A cysteine, followed by a leucine and two prolines, marks one loop of the target, a thiol:disulfide interchange protein DsbD N-terminal domain-containing protein from a Flavobacteriales bacterium.

Target sequence: MNRSITFIILLLSFISVSAQNTQNEPVEIESKSTKSGDTLKLKINFIVQDDWMVYDSLGGEQGPIPLSFNNEAVLNLKLIQIKKPKTKHKYDDIFEIDLWYFTNNVTYELDFLILDPSVPVSGTILLEYMSCNLTSGVCLPPKLVEVPVTM

Starting minibinder, 71 residues: MVEVKSIEKVGDSYKAEIVYIDDDGEEHIYKMMARYNEKKGNYNIWIAGPDNKSSLKKVYRFVREFSKKLQ

Modelled complex:
């Protein structure tokens, strides 16, 4: 019975963060933009349930899908830097590589330069991430999340 | 024993169903996705299935070698 529900949830992996009941979603994404002069700061908050983790980056050639931000669909903005939160490091016995990950709530900050202040800022960051349960070792399919650039 | 039951290409990814046959002869079904990472020139791999770290490790080792044959 519960295993059938789990398969249904996996099949719905194409659904955005807000499409499922929150008790079935181990990672929630929130974002907020702030403007200061010629700069725009996009803060992306990951809200991670206890006993879950999210991959940040890999220390090897192959492994799980690492966190990525695609900014090709933003207009009038130039990405200057990404300020990363503190991450944890481990050698992952399943993937047999060193990797960096986070648990609990963390914030990534994308700093942009506004190219023309007289033109509206708009667009979408395409965020991809993969999460795993720390106790079971079960990983969910990679999720693709659209994060709007809003002011 | 680990073997590929099925595989298909979806966009820039491969999705596969993997069977692990344990020492008692029981079959365990795993799902695999391999997505090509152009920056690294290899595949990033996702594996999910029955809740057993030992069998997941054996399945991952198989899938890692298998993925080197993908294009």
């Amino acid at each position: 019975m519960n295993r059938s529900i789990t398969f249904i949830i996996l099949l719905l992996s194409f659904i955005s963060v807000s499409a499922q009941n929150t008790q079935n979603e181990p990672v929630e994404i929130e974002s907020k933009s702030t403007k200061s002069g010629d700069t725009l700061k996009l803060k992306i908050n990951f809200i991670v349930q206890d006993d879950w983790m999210v991959y940040d980056s890999l220390g090897g050639e192959q492994g799980p899908i690492p966190l990525s931000f695609n900014n090709e669909a933003v207009l009038n903005l130039k990405l200057i830097q990404i300020k990363k939160p503190k991450t944890k490091h481990k050698y992952d016995d399943i993937f047999e590589i060193d990797l960096w990950y986070f648990t609990n709530n963390v914030t990534y900050e994308l700093d942009f330069l506004i190219l023309d202040p007289s033109v509206p800022v708009s667009g979408t960051i395409l965020l991809e991430y993969m999460s795993c349960n720390l106790t079971s070792g079960v990983c969910l399919p990679p999720k693709l999340v659209e994060v709007p650039v809003t002011m | 024993m680990v073997e590929v039951k099925s595989i298909e290409k979806v966009g820039d990814s491969y999705k596969a169903e993997i069977v692990y046959i344990d020492d008692d002869g029981e079959e365990h079904i795993y799902k695999m996705m391999a997505r090509y990472n152009e920056k690294k020139g290899n595949y990033n791999i996702w594996i999910a299935g029955p809740d057993n770290k030992s069998s997941l490790k054996k399945v991952y080792r198989f899938v890692r070698e298998f993925s080197k044959k993908l294009q």

Every structure here is computed, and every gain, loss or neutral effect is an estimate rather than a measurement. Each mutant is made from the reference, the best design so far. Residues belong to the binder unless assigned to the target. The first reference is the starting design, which has no reliable position on the target and so no definable contacts.

## Mutant 1: A48V

A48, in the fourth strand, becomes a branched valine. The prediction for A48V: worse. Valine generally suits strands, but with neither design reliably placed, the loss has no structural explanation.

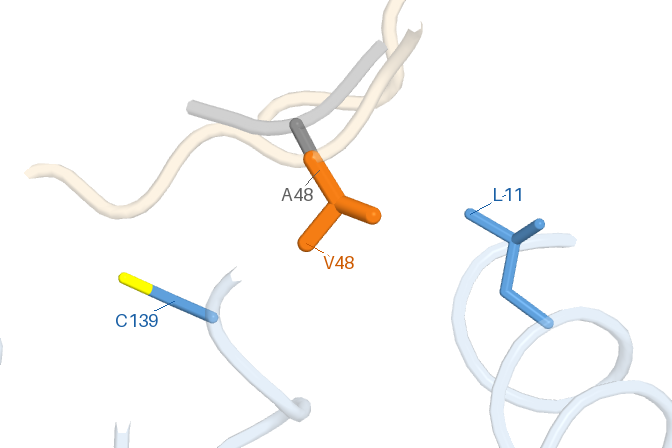
A48V near target L11 and C139, with the old side chain gray, the new one orange and target residues blue. Here and below, any dashes link polar atoms that lie close in one sampled model; the description keeps to bonds found in a majority of the models.

## Mutant 2: S13K and A48V

The same valine is joined by a positive charge in the second strand. S13K with A48V appears detrimental to predicted binding. The placement is still uncertain, and the lysine does not rescue the valine.

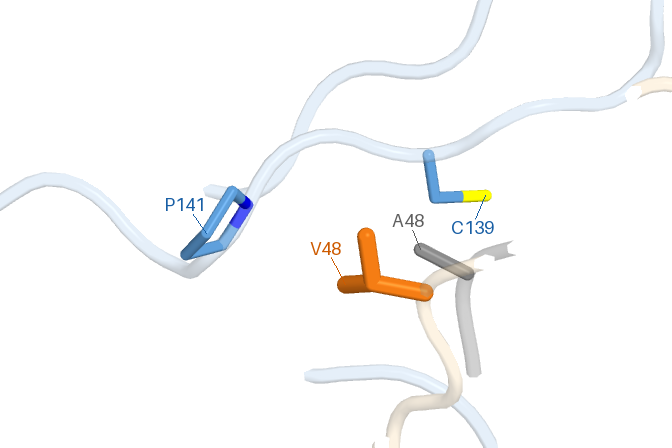
A48V with target C139 and P141.

## Mutant 3: W46Q and R61Y

W46, in the fourth strand, trades its indole for an amide, while R61, in the helix, becomes an uncharged tyrosine. This mutant is expected to lose affinity for the target. No dependable complex emerges, and either mutation could be responsible.

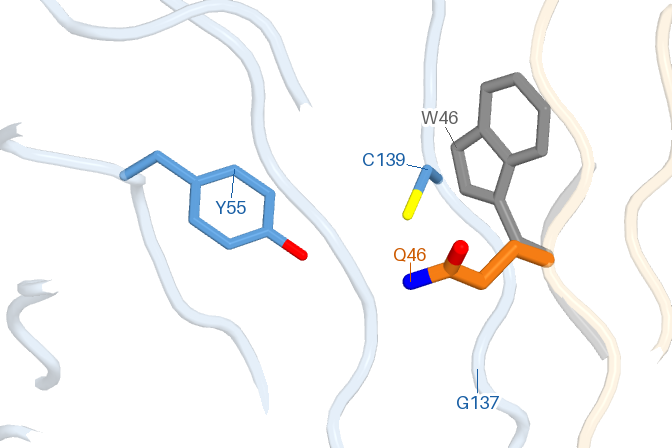
W46Q with target Y55, G137 and C139, the old binder laid onto the new pose.

## Mutant 4: W46Y and L56V

Position 46 takes a smaller aromatic ring, and helical L56 is shortened. The pair yields a binder modelled to grip the target less firmly than the reference. Contacts are unresolved, though reduced nonpolar surface or valine's poorer fit to helices could contribute.

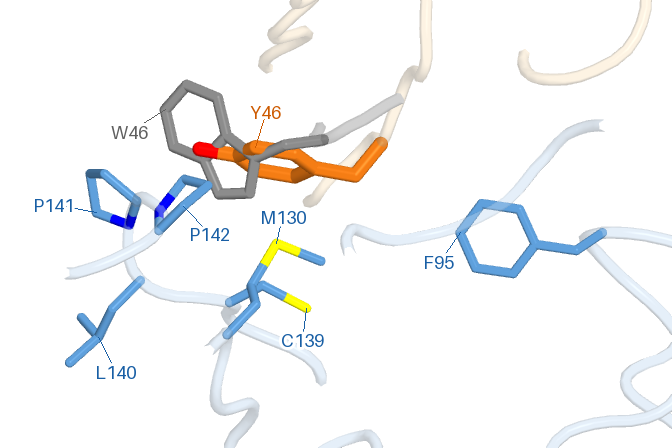
W46Y with target F95, M130 and C139 to P142.

## Mutant 5: A16I

This mutant is built from the reference by enlarging A16 in the second strand. It is predicted to be the weaker binder. The bulk might disturb the binder's own packing, but no contact evidence settles this.

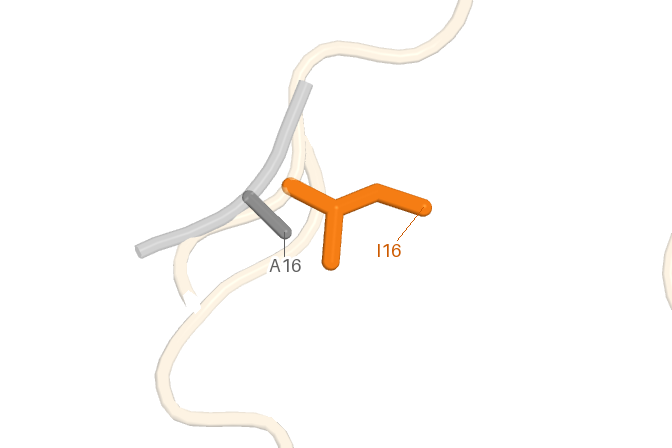
A16I, with no target residue close enough to draw.

## Mutant 6: W46A

W46 alone is cut back to a methyl group. The computed verdict on W46A: worse. Although the binding geometry is unknown, this single change suggests that the indole contributes something useful.

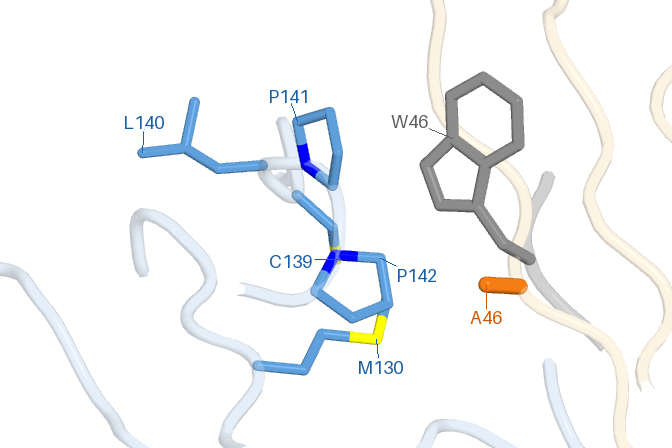
W46A with target M130 and C139 to P142.

## Mutant 7: I45Q and S67Q

Glutamine replaces both I45 in the fourth strand and S67 in the helix. In the model, the pair appears harmful to binding. The new amides establish no clear docking, and their effects cannot be separated.

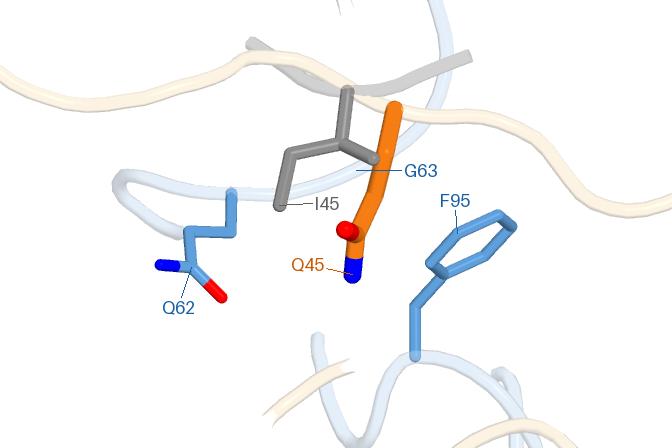
I45Q with target Q62, G63 and F95.

## Mutant 8: R64K

Helical R64 keeps its charge but exchanges a guanidinium group for an amine. The R64K mutant is predicted to lose affinity. Charge alone may be insufficient here, though there are no trustworthy contacts to show why.

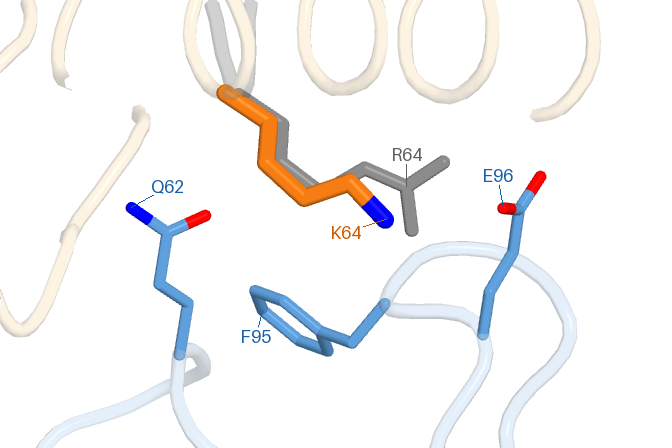
R64K with target Q62, F95 and E96.

## Mutant 9: W46Y and K53W

Tyrosine returns at position 46, while helical K53 becomes tryptophan. Together they yield a binder expected to hold the target less firmly than the reference. Its position is unsettled, and an indole on the helix evidently does not substitute for one on the strand.

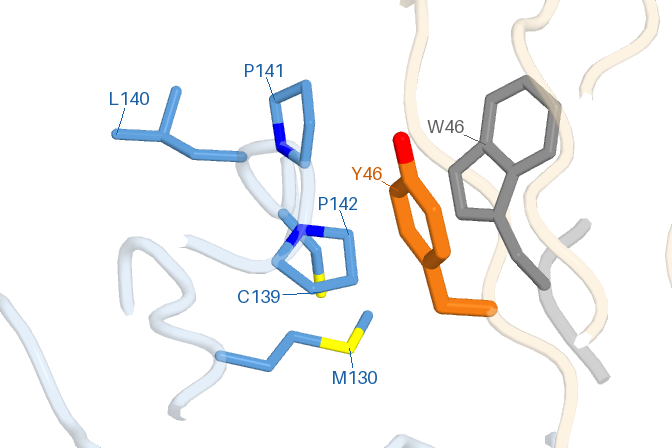
W46Y with target M130 and C139 to P142.

## Mutant 10: L56N and K57H

Two helical neighbours change, L56 to a polar amide and K57 to an imidazole. Beside the reference, this is computed to be the weaker binder. Asparagine may destabilize the helix, but the interface is too uncertain to interpret.

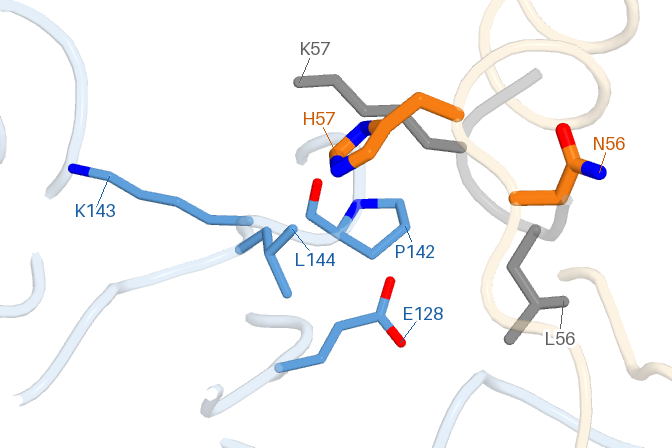
K57H and L56N with target E128, P142, K143 and L144, the old binder laid onto the new pose.

## Mutant 11: I45W and K53E

I45 grows into a large aromatic residue, and K53 reverses its charge. The prediction for the pair: worse. Without a credible complex, the effects of bulk and charge cannot be told apart.

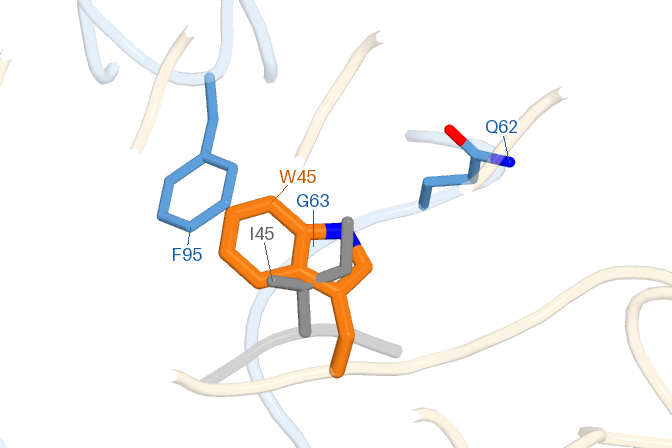
I45W with target Q62, G63 and F95.

## Mutant 12: W46V

W46 becomes a small, nonpolar residue well suited to strands. W46V appears unfavorable for modelled binding. Contacts are again undefined, but the alanine and valine results together imply a need for tryptophan's size or hydrogen-bond donor.

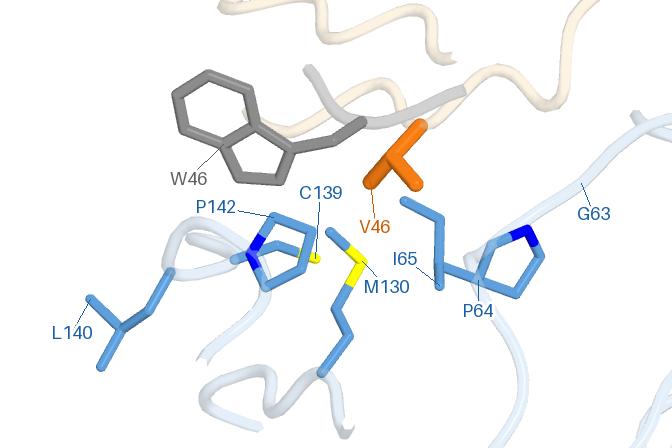
W46V with target G63 to I65, M130, C139, L140 and P142.

## Mutant 13: K40R and I45H

K40, in a loop, becomes arginine, and I45 becomes histidine; neither old residue has assignable contacts. This mutant is predicted to gain a great deal of affinity, and it becomes the reference.

The binder now takes a defined position. R40 hydrogen-bonds to the backbone of target L58 and G60 and lies against target L58 and E61. H45 forms a main-chain hydrogen bond with the backbone of target G63. Arginine's several donors plausibly suit this glycine-rich stretch, where backbone is accessible, but this comparison credits only the pair.

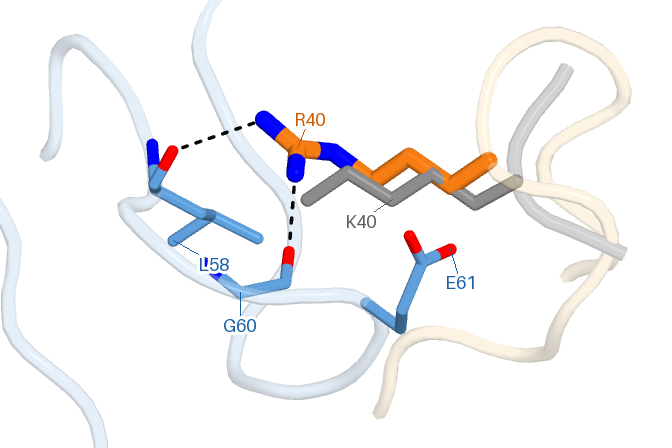
K40R with target L58, G60 and E61.

## Mutant 14: R40L and Y60R

Leucine replaces R40, which engages target L58, G60 and E61. Arginine replaces helical Y60, which hydrogen-bonds to the backbone of target G63 and rests on target I94 and F95. The pair yields a binder predicted to grip far less firmly than the reference.

The defined placement is lost. Leucine's side chain cannot hydrogen-bond, and arginine offers no aromatic ring to the nonpolar patch, so either change could remove an anchor.

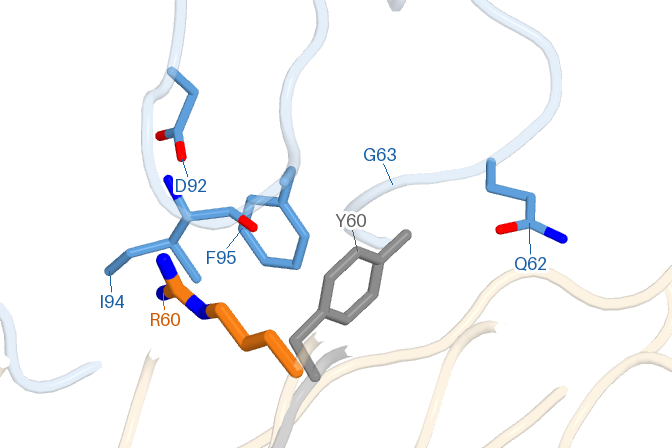
Y60R with target Q62, G63, D92, I94 and F95, the mutant laid onto the earlier design's pose.

## Mutant 15: N42V

This mutant puts valine in the fourth strand at N42, which touches target Q62. It is predicted to be the stronger binder and becomes the reference.

V42 sits against target E61 instead, while R40 stops packing against target L58. Valine may steady the strand and fit the nonpolar stem of the glutamate, outweighing the lost contact.

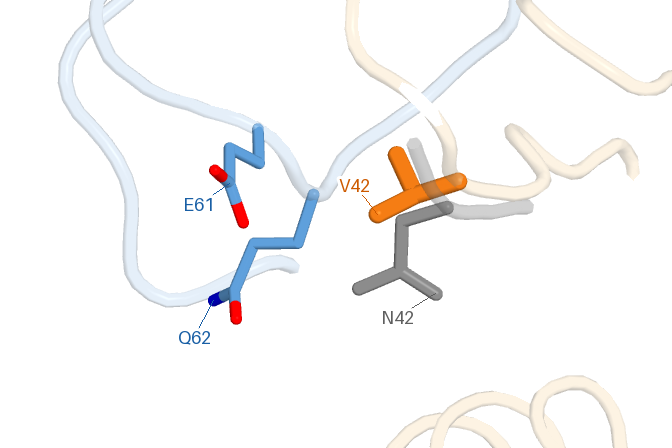
N42V with target E61 and Q62.

## Mutant 16: H45I

H45, whose backbone now pairs with those of target G63 and I65, reverts to isoleucine. The computed verdict on H45I: far worse.

The bond to target G63 survives, but that to target I65 goes. Hydrogen bonds also vanish from N44 to the target E61 backbone, from Y60 to the target G63 backbone, and from R64 to target Q62. Histidine thus matters in itself, probably by supporting a geometry in which its neighbours can bond.

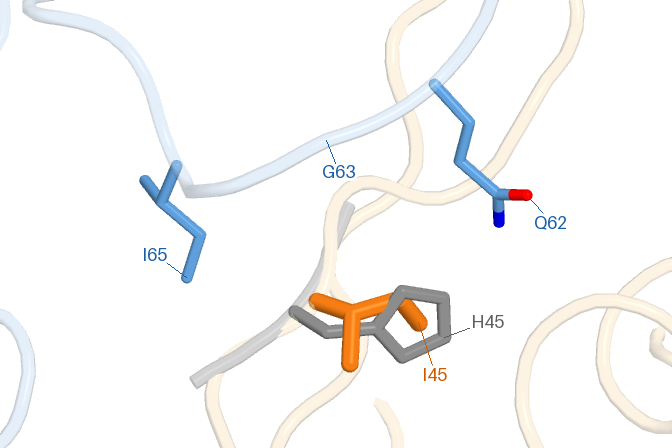
H45I with target Q62, G63 and I65.

## Mutant 17: K15L and R35K

Leucine replaces K15, a second-strand residue with no persistent target contact. Lysine replaces R35, a third-strand residue that touches target I65 and forms a salt bridge with target E128. The pair appears beneficial to predicted binding, and both mutations enter the reference.

K35 keeps both interactions and also packs against target E128, while L15 still makes no lasting contact. Lysine may fit more snugly, or leucine may help the fold; neither is tested alone.

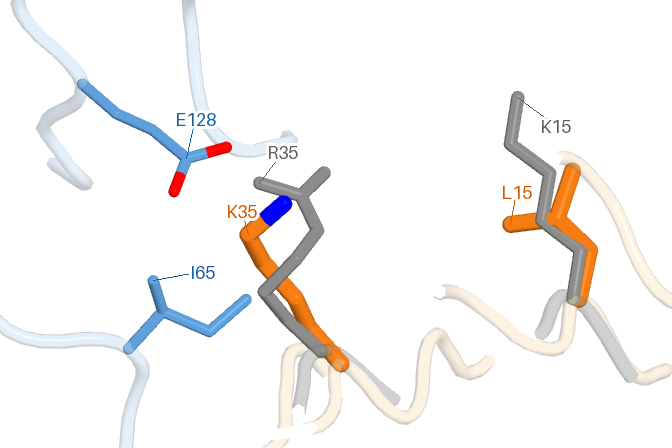
R35K and K15L with target I65 and E128.

## Mutant 18: H45I

The reversion is repeated in the new reference, where H45 pairs only with the backbone of target G63. The mutant is expected to lose affinity.

I45 keeps that bond, and S67 and the Y43 backbone gain hydrogen bonds to target Q62. Yet N44 and Y60 again lose their bonds to the backbone of target E61 and G63, respectively. These seem to be worth more than the replacements.

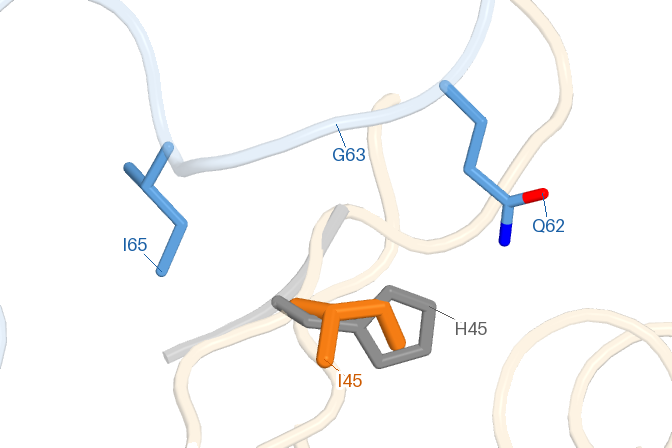
H45I with target Q62, G63 and I65.

## Mutant 19: M33I and K57M

M33, in the third strand against target P142, becomes isoleucine. Helical K57, which only grazes target D93, I94 and E96, becomes methionine. The pair yields a binder modelled to grip about as firmly as the reference, and it is not kept.

I33 still meets target P142, and M57 settles against target I94. Both positions may be tolerant, or small effects may cancel.

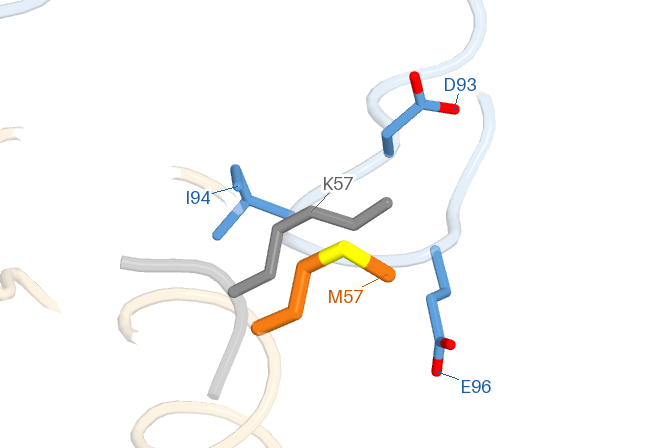
K57M with target D93, I94 and E96.

## What the target asks of a binder

The best design is mutant 17, which carries K15L, R35K, K40R, N42V and I45H. It has a confidently modelled interface and is predicted to bind far better than the start.

Final sequence: MVEVKSIEKVGDSYLAEIVYIDDDGEEHIYKMMAKYNEKRGVYNHWIAGPDNKSSLKKVYRFVREFSKKLQ

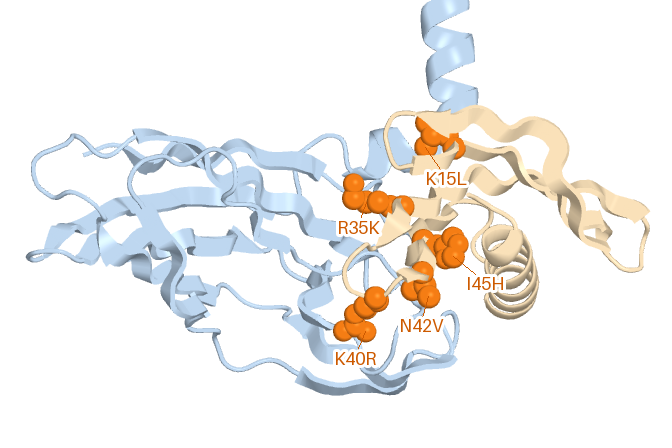
The final complex, with the target pale blue, the binder pale orange and side chains that differ from the start as orange spheres.

The predictions favor hydrogen bonds to the backbone of the target's G60 to G63 loop. R40, N44 and Y60 supply them, along with the main chain of H45, and compact V42 packs alongside. N44 also lies against target P64, I65 and P66.

They also favor aromatic residues that both pack and hydrogen-bond. W46 covers target M130 and C139 to P142 and bonds to the backbone of target C139 and L140, which may explain why every mutant lacking it fares worse. Y60 covers target I94 and F95, joined at target I94 by K53 and L56, while a nonpolar residue at 33 meets target P142. Positive side chains complete the interface, with K35 pairing with target E128, and R61 and R64 with target E96.

The predictions disfavor shrinking W46, restoring isoleucine at 45, and replacing R40 and Y60 together. A16I, A48V and R64K are also unfavorable, at least in the starting design.